# Fitting a helical minibinder to a ferredoxin surface

How does a binder grip a surface where greasy side chains lie beside acids and exposed backbone? It has to cover the nonpolar atoms without stranding polar groups away from water. That is the problem this site on a bacterial ferredoxin poses for a 91-residue minibinder. All structures and changes in binding described here are computed estimates, not measurements.

Target sequence: MALRITDECINCDVCEPQCPNQAITMGPEIYEIDPSRCTECVGHFGEPQCQVVCPVECIEIDPDHTEGESVLMARYRALAGLEQAPGSDQAPAPSNAAAEDATSDR

Starting binder: SAAMRRLLHEIWSHAMIKAQAKYESGEIKSRRRLMRIIRAGMRRIAKLHKADPELRRLHREIALEQARKHGYMRKHARKVIAMMREYLRRQ

In silico complex, binder last:
């Protein structure tokens, strides 16, 4: 599920830096949430941080992008593979696990 | 939690000071638009003060810290402080 920002947004800039997935960007008139990057903070926090900080409470569940927790967690895991790109993913994943399984097979 | 309330106070103080600076530079052109941001921040901060009276005593220091931390002029913080003081007096 993704959240959305309503036209009550006053462009105060407080929500954007709170998003752990960089899902929030300034649109033509108000801030907008990318539903492909929004996890409702599943995996990072117990509640959506953008909602916590919004002074006018204009961030709500997007009825066009309702998704269960399992889908949101899967999105979190997919994005987490990308969030460490600068440096900590330099070590290759241990693809040898499959080779070791083949060896132990036989 | 007290740390979370302090953080929210800082965030909303920063937002009000930023809006004041944008208004003085001409980036925000109308006082109506400025005051939408200022009033929203003040309402939230007053709610925090009810939950944590120590923050009420610190609101001026927090605003000055946010101006310094984010590179705004002290006059922008002082204008926000004055508006907040008037708001609290009318509570």
């Amino acid at each position: 599920m993704a959240l959305r920002i309503t036209d009550e947004c006053i462009n105060c800039d407080v929500c954007e830096p709170q998003c752990p997935n960089q899902a929030i960007t300034m649109g033509p008139e108000i801030y907008e949430i990318d539903p492909s990057r929004c996890t409702e903070c599943v995996g990072h926090f117990g509640e959506p941080q953008c909602q916590v900080v919004c002074p006018v409470e204009c961030i709500e569940i997007d009825p066009d992008h309702t998704e269960g927790e399992s889908v949101l967690m899967a999105r979190y895991r997919a994005l987490a593979g990308l969030e460490q790109a600068p440096g900590s993913d330099q070590a290759p994943a241990p693809s040898n696990a499959a080779a070791e399984d083949a060896t132990s097979d036989r | 939690s007290a740390a979370m309330r302090r953080l929210l106070h800082e965030i909303w103080s920063h937002a009000m000071i930023k809006a004041q600076a944008k208004y003085e530079s001409g980036e925000i052109k109308s006082r109506r638009r400025l005051m939408r941001i200022i009033r929203a921040g003040m309402r939230r901060i007053a709610k925090l003060h009810k939950a944590d009276p120590e923050l009420r005593r610190l609101h001026r220091e927090i605003a000055l810290e946010q101006a310094r931390k984010h590179g705004y002029m002290r006059k922008h913080a002082r204008k926000v402080i004055a508006m907040m003081r008037e708001y609290l007096r009318r509570q």

Each variant makes two swaps in the parent, the best binder so far.

## The proline, the valines and the periphery

Binder R36 grazes target E8, C9 and I10, while binder R44 packs against target P55 and E57, hydrogen-bonding to the proline's backbone and salt-bridging the acid. Does the R36H, R44S variant bind more tightly than the parent?

No, it is predicted to bind far less tightly, with no reliable pose. Losing the polar links of R44 is a plausible cause.

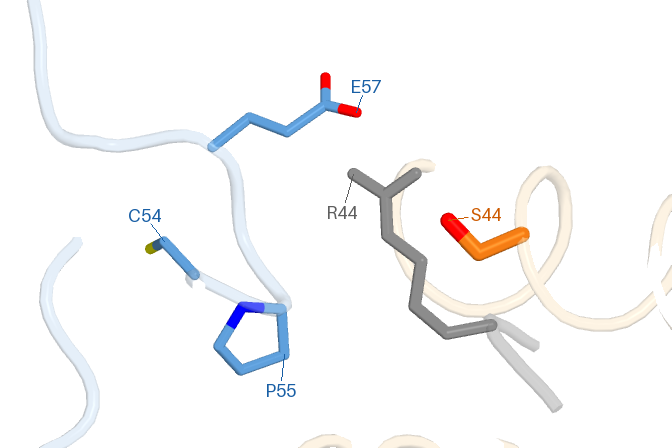
R44S beside target C54, P55 and E57, with the old side chain gray, the new one orange and target residues blue. Throughout, dashed lines are the polar contacts of just the one model drawn; the discussion ignores those that don't recur across predictions.

Binder W12 rests on target V53 and hydrogen-bonds to its backbone, and binder R43 brushes target P55. Do W12I and R43L improve or worsen binding?

They worsen predicted binding sharply, leaving the placement uncertain. Isoleucine's side chain cannot donate that hydrogen bond, which may matter.

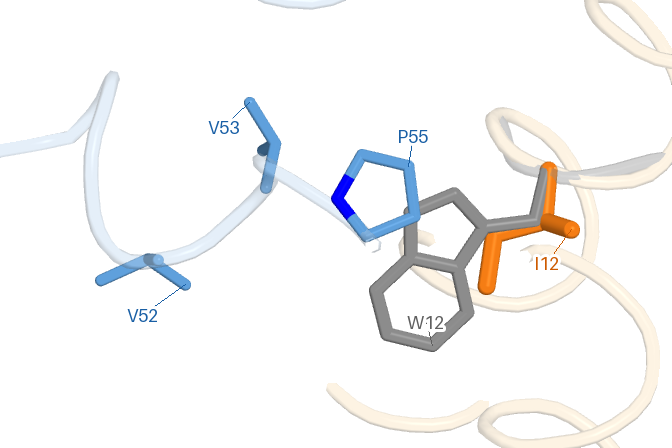
W12I, overlaid on the parent's pose, near target V52, V53 and P55.

What's the verdict on K50R and D52Q, which replace helix 2 and loop residues lacking any steady target contact?

Unfavorable: predicted binding is much weaker, with no dependable pose. The contacts do not explain this, a reason to read other lost poses cautiously.

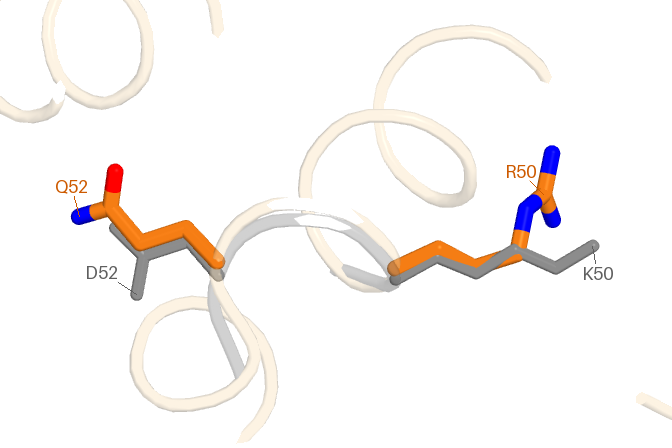
K50R and D52Q on the parent's pose, with no target residue close enough to draw.

Binder H9 has no lasting contact, whereas R44 holds target P55 and E57. Weaker or stronger: the binder with H9L and R44M?

Much weaker in the prediction, and without a settled pose. Methionine is long but uncharged, so it probably cannot stand in for arginine.

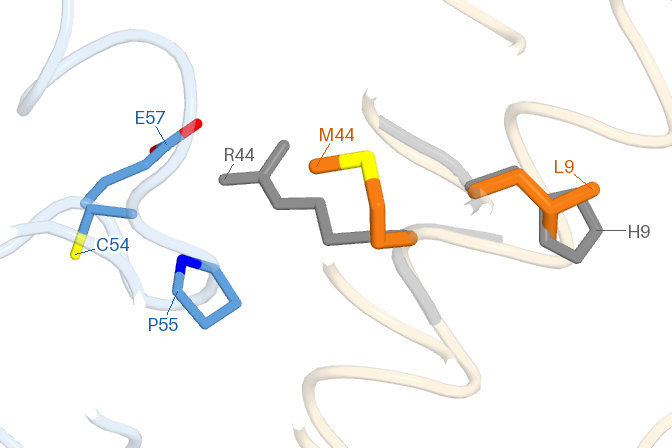
R44M and H9L on the parent's pose, with target C54, P55 and E57.

## The aspartate loop and the nonpolar patch

Binder L8 covers target V52 and V53, and binder K22 forms a salt bridge with target D13. Does combining L8A with K22A favor binding or disfavor it?

It strongly disfavors modelled binding, and no clear pose emerges. Alanine is presumably too short to cover the valines, and offers the acid no charge.

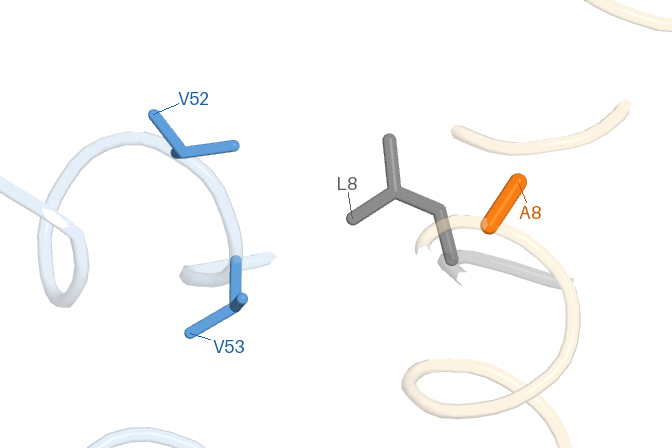
L8A, superimposed on the parent's pose, beside target V52 and V53.

Binder K22 pairs with target D13, while binder R33 skims target N11. Does the K22Y, R33S variant bind more tightly?

No, far less tightly by computation, with no trustworthy placement. Removing two positive charges may be costly against an acidic target.

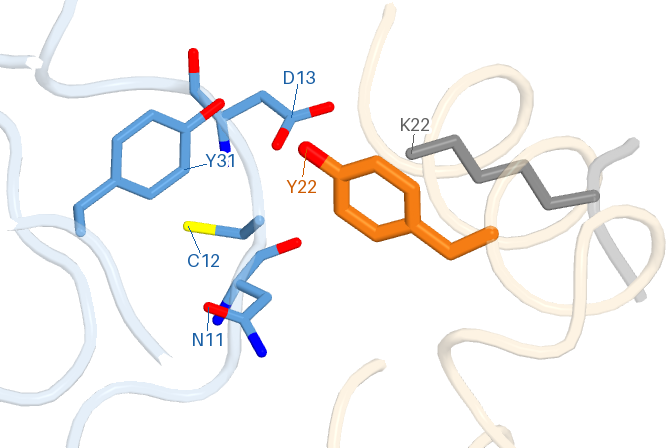
K22Y on the parent's pose, near target N11, C12, D13 and Y31.

Binder L8 lies against target V52 and V53, and binder A15 just reaches target C12 and V14. Do L8D and A15P improve or worsen binding?

They are predicted to worsen it greatly, leaving no convincing pose. Aspartate puts charge against nonpolar surface and proline may distort helix 1; either could be responsible.

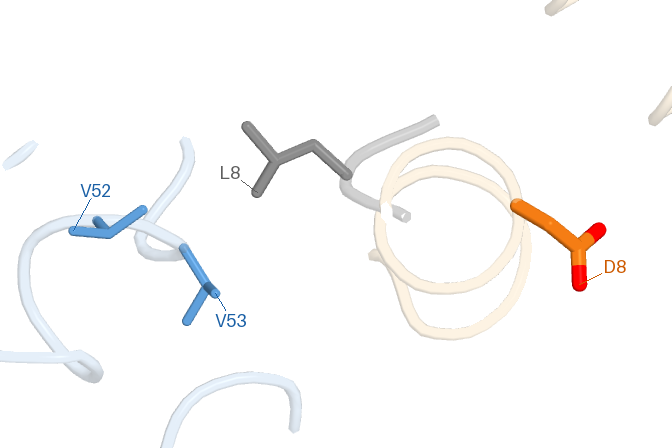
L8D, overlaid on the parent's pose, facing target V52 and V53.

Binder R33 lightly touches target N11, as binder R36 does target E8, C9 and I10. What's the verdict on R33F with R36H?

Unfavorable: much weaker computed binding and an unresolved pose. Such light contacts explain little, though the arginines may attract the acidic target from a distance.

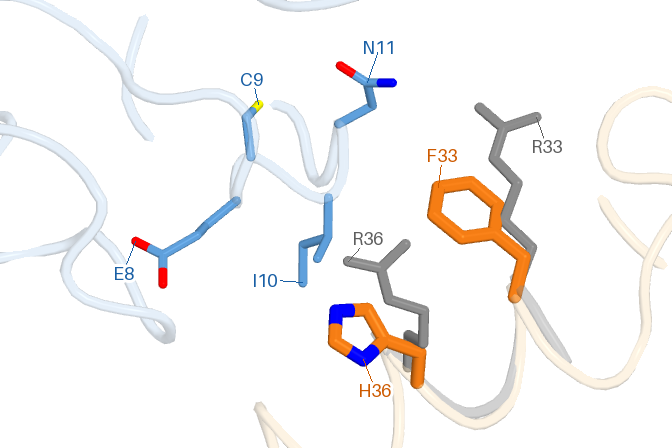
R33F and R36H on the parent's pose, with target E8, C9, I10 and N11.

Binder K18 salt-bridges target D13, and binder A40 sits against target P55. Weaker or stronger with K18E and A40V?

Far weaker, the prediction says, with no reliable placement. Glutamate probably repels the aspartate, and valine may crowd the proline.

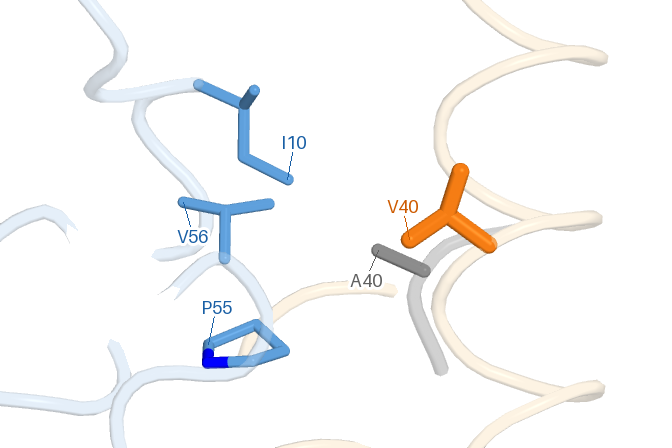
A40V on the parent's pose, near target I10, P55 and V56.

Binder L7 makes no steady contact, while W12 packs against target V53 and bonds to its backbone. Do L7R and W12Y favor binding or disfavor it?

They favor predicted binding, and this variant becomes the parent. Binder R7 hydrogen-bonds to target Q18 and Q49, while binder Y12 keeps both contacts with target V53 and adds packing on P55. The gain may come from arginine reaching new polar partners, tyrosine's fit, or both.

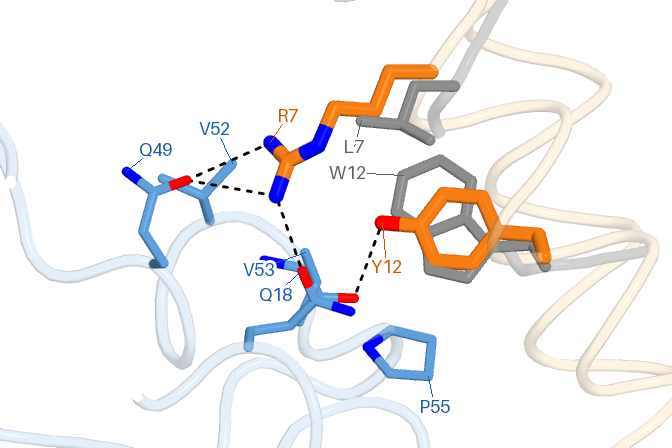
W12Y and L7R with target Q18, Q49, V52, V53 and P55.

## Around the cysteines and the proline

Neither A19 nor G41 of the binder touches the target consistently. Does the A19H, G41L variant bind more tightly than the parent?

Yes, it is predicted to, and both swaps are carried forward. Binder H19 packs against target C12 and hydrogen-bonds to its backbone. Binder L41 covers target P55, on which binder Y12 no longer packs. The larger side chains probably fill unused space.

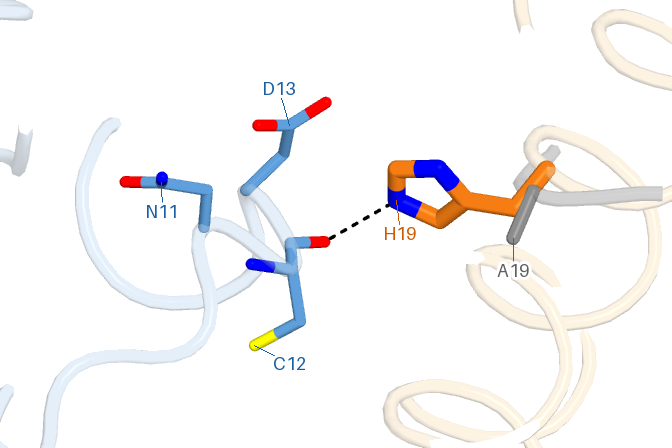
A19H beside target N11, C12 and D13.

Binder K22 pairs with target D13, and binder L41 now leans on target P55. Do K22E and L41D improve or worsen binding?

They worsen it severely in the model, and the pose becomes uncertain. Likely reasons are an acid facing an acid and a charge pressed against a nonpolar ring.

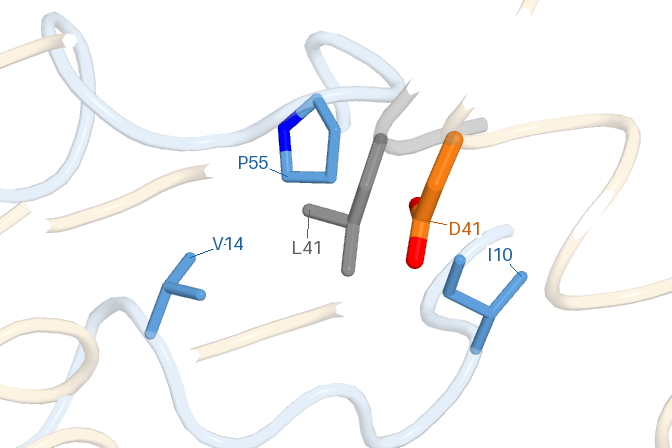
L41D on the parent's pose, with target I10, V14 and P55.

Binder L41 and R44 both meet target P55. In this parent, the arginine also bonds to the backbone of target V52 and C54 and salt-bridges E57. What's the verdict on L41N with R44A?

Unfavorable: weaker predicted binding. Both new residues still pack against the proline, and binder Y12 returns to it, but binder I37 loses target I10. Packing alone apparently cannot make up for the arginine's polar links, though losing leucine may also count.

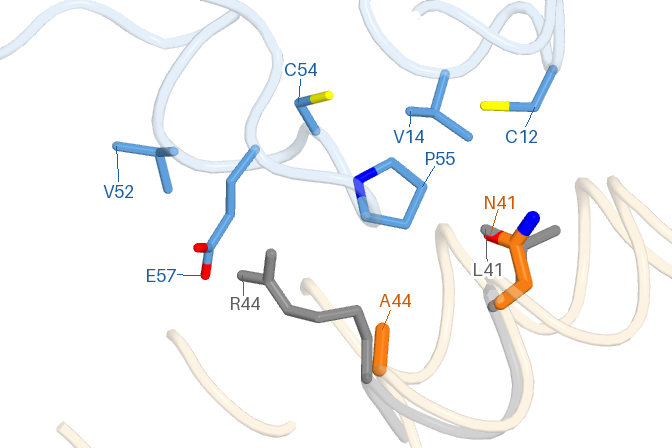
R44A and L41N with target C12, V14, V52, C54, P55 and E57.

Binder A40 now only grazes target I10, P55 and V56, a helical turn from binder R44 with its backbone bonds and salt bridge. Weaker or stronger with A40L and R44M?

Much weaker, as modelled. Leucine packs against all three target residues and methionine against the proline, but the polar links vanish and binder R36 leaves target I10. Extra nonpolar contact seems a poor trade here.

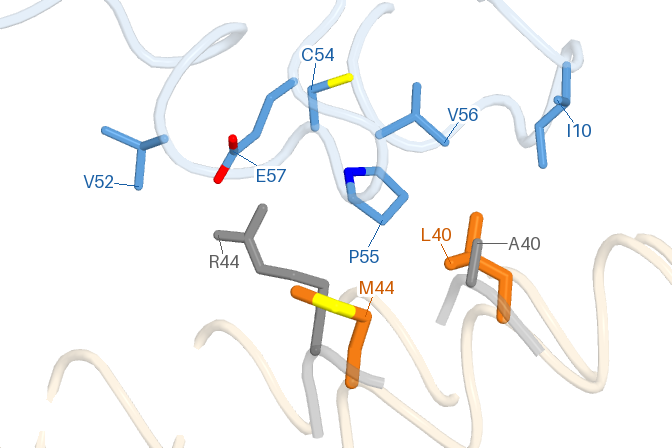
R44M and A40L among target I10, V52, C54, P55, V56 and E57.

Binder Y12 bonds to the target backbone at V53, and binder R44 does so at V52 and C54. Do Y12R and R44K favor binding or disfavor it?

They heavily disfavor computed binding, with no credible pose. Lysine keeps the charge but lacks arginine's spread of hydrogen-bond donors, and the lost aromatic ring could matter as much.

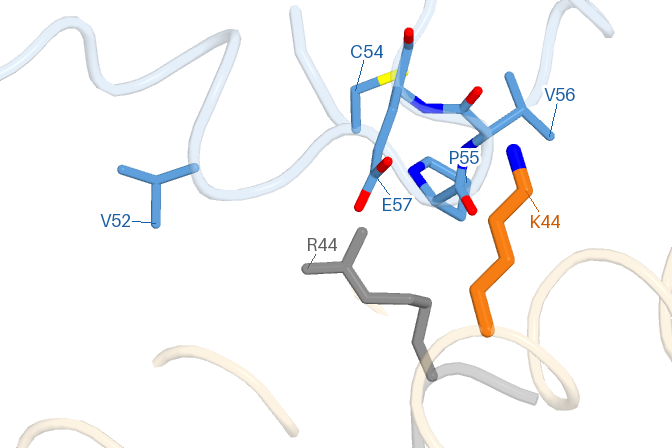
R44K on the parent's pose, near target V52, C54, P55, V56 and E57.

## Along helix 1 and its neighbors

Binder H19 bonds to the backbone of target C12, and binder K22 pairs with target D13. Does the H19Q, K22S variant bind more tightly?

No, it is expected to bind far less tightly. Glutamine merely brushes target N11, C12 and D13, and serine makes no stable contact, which suggests a loosened hold on this loop.

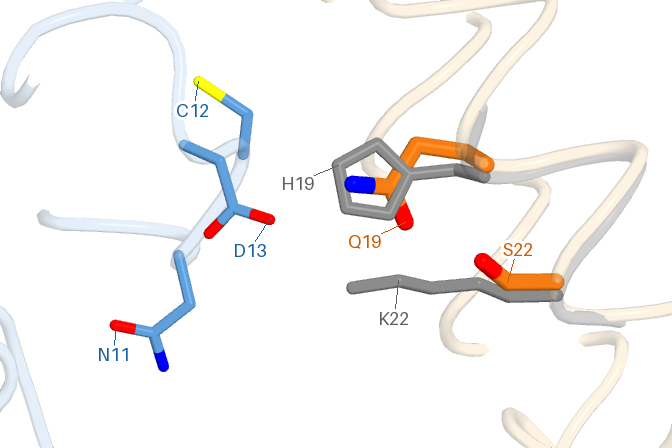
H19Q and K22S beside target N11, C12 and D13.

Binder H19 holds target C12, while binder I37 covers target I10 and C12. Do H19L and I37V improve or worsen binding?

They worsen predicted binding greatly. Valine keeps its partners, but leucine finds none; binder K22 also loses target D13, and binder R36 loses target I10. The missing histidine hydrogen bond is the likelier cause, though no variant isolates it.

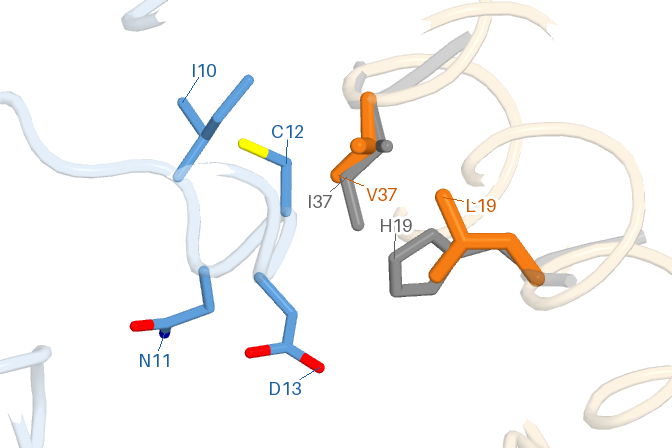
I37V and H19L with target I10, N11, C12 and D13.

Binder L8 spans target V52 and V53, and binder R33 skims target N11. What's the verdict on L8V with R33F?

Unfavorable: far weaker modelled binding. Phenylalanine packs against target N11, but valine scarcely reaches target V52, and the binder loses its H19 hydrogen bond and K22 salt bridge. The changed side-chain sizes may shift how the binder sits.

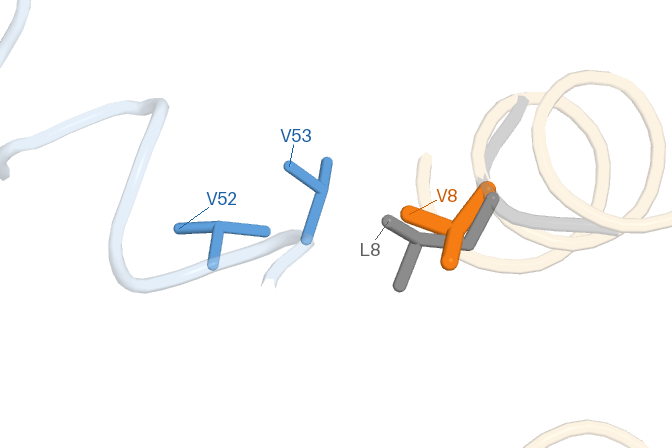
L8V facing target V52 and V53.

Binder R7 hydrogen-bonds to target Q18 and Q49, and binder A15 lightly meets target C12 and V14. Weaker or stronger with R7H and A15L?

Weaker, by prediction. Histidine makes no steady contact, while leucine packs against target D13 and V14. Binder L8 and Y12 lose their packing on target V53, and binder I11 loses target V14. Histidine may be too short, and leucine may wedge helix 1 away.

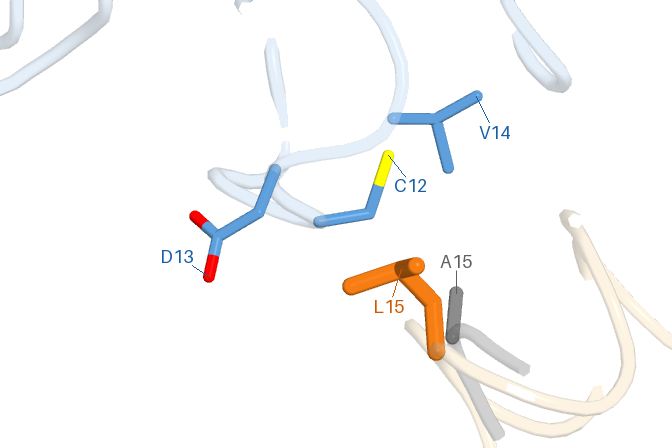
A15L beside target C12, D13 and V14.

## The whole interface

The best design carries L7R, W12Y, A19H and G41L. It is predicted to bind far better than the starting binder, with a confidently modelled interface.

Final binder: SAAMRRRLHEIYSHAMIKHQAKYESGEIKSRRRLMRIIRALMRRIAKLHKADPELRRLHREIALEQARKHGYMRKHARKVIAMMREYLRRQ

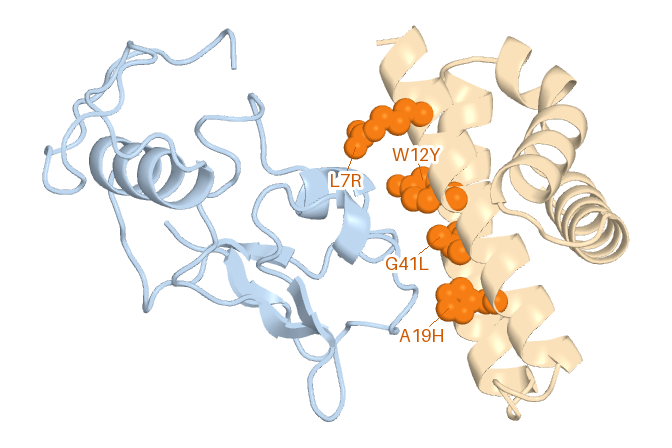
The final complex, with the target pale blue, the binder pale orange and side chains that differ from the start as orange spheres.

What does this target want from a binder? Because the swaps come in pairs, individual roles are inferred, but the predictions favor a nonpolar center. Binder L8 and Y12 cover the target's V52–V53 patch, binder I11 meets target V14, binder I37 meets target I10 and C12, and binder L41 meets target P55.

Around that center, they favor hydrogen-bond donors and positive charge: binder Y12, H19 and R44 for the target backbone, binder R7 for target Q18 and Q49, binder K18 and K22 for target D13, and binder R44 again for target E57. They disfavor variants that replace R44 or the edge arginines, set acids against the aspartate or the nonpolar patch, shorten L8, or put proline or extra bulk at binder position 15 or extra bulk at 40.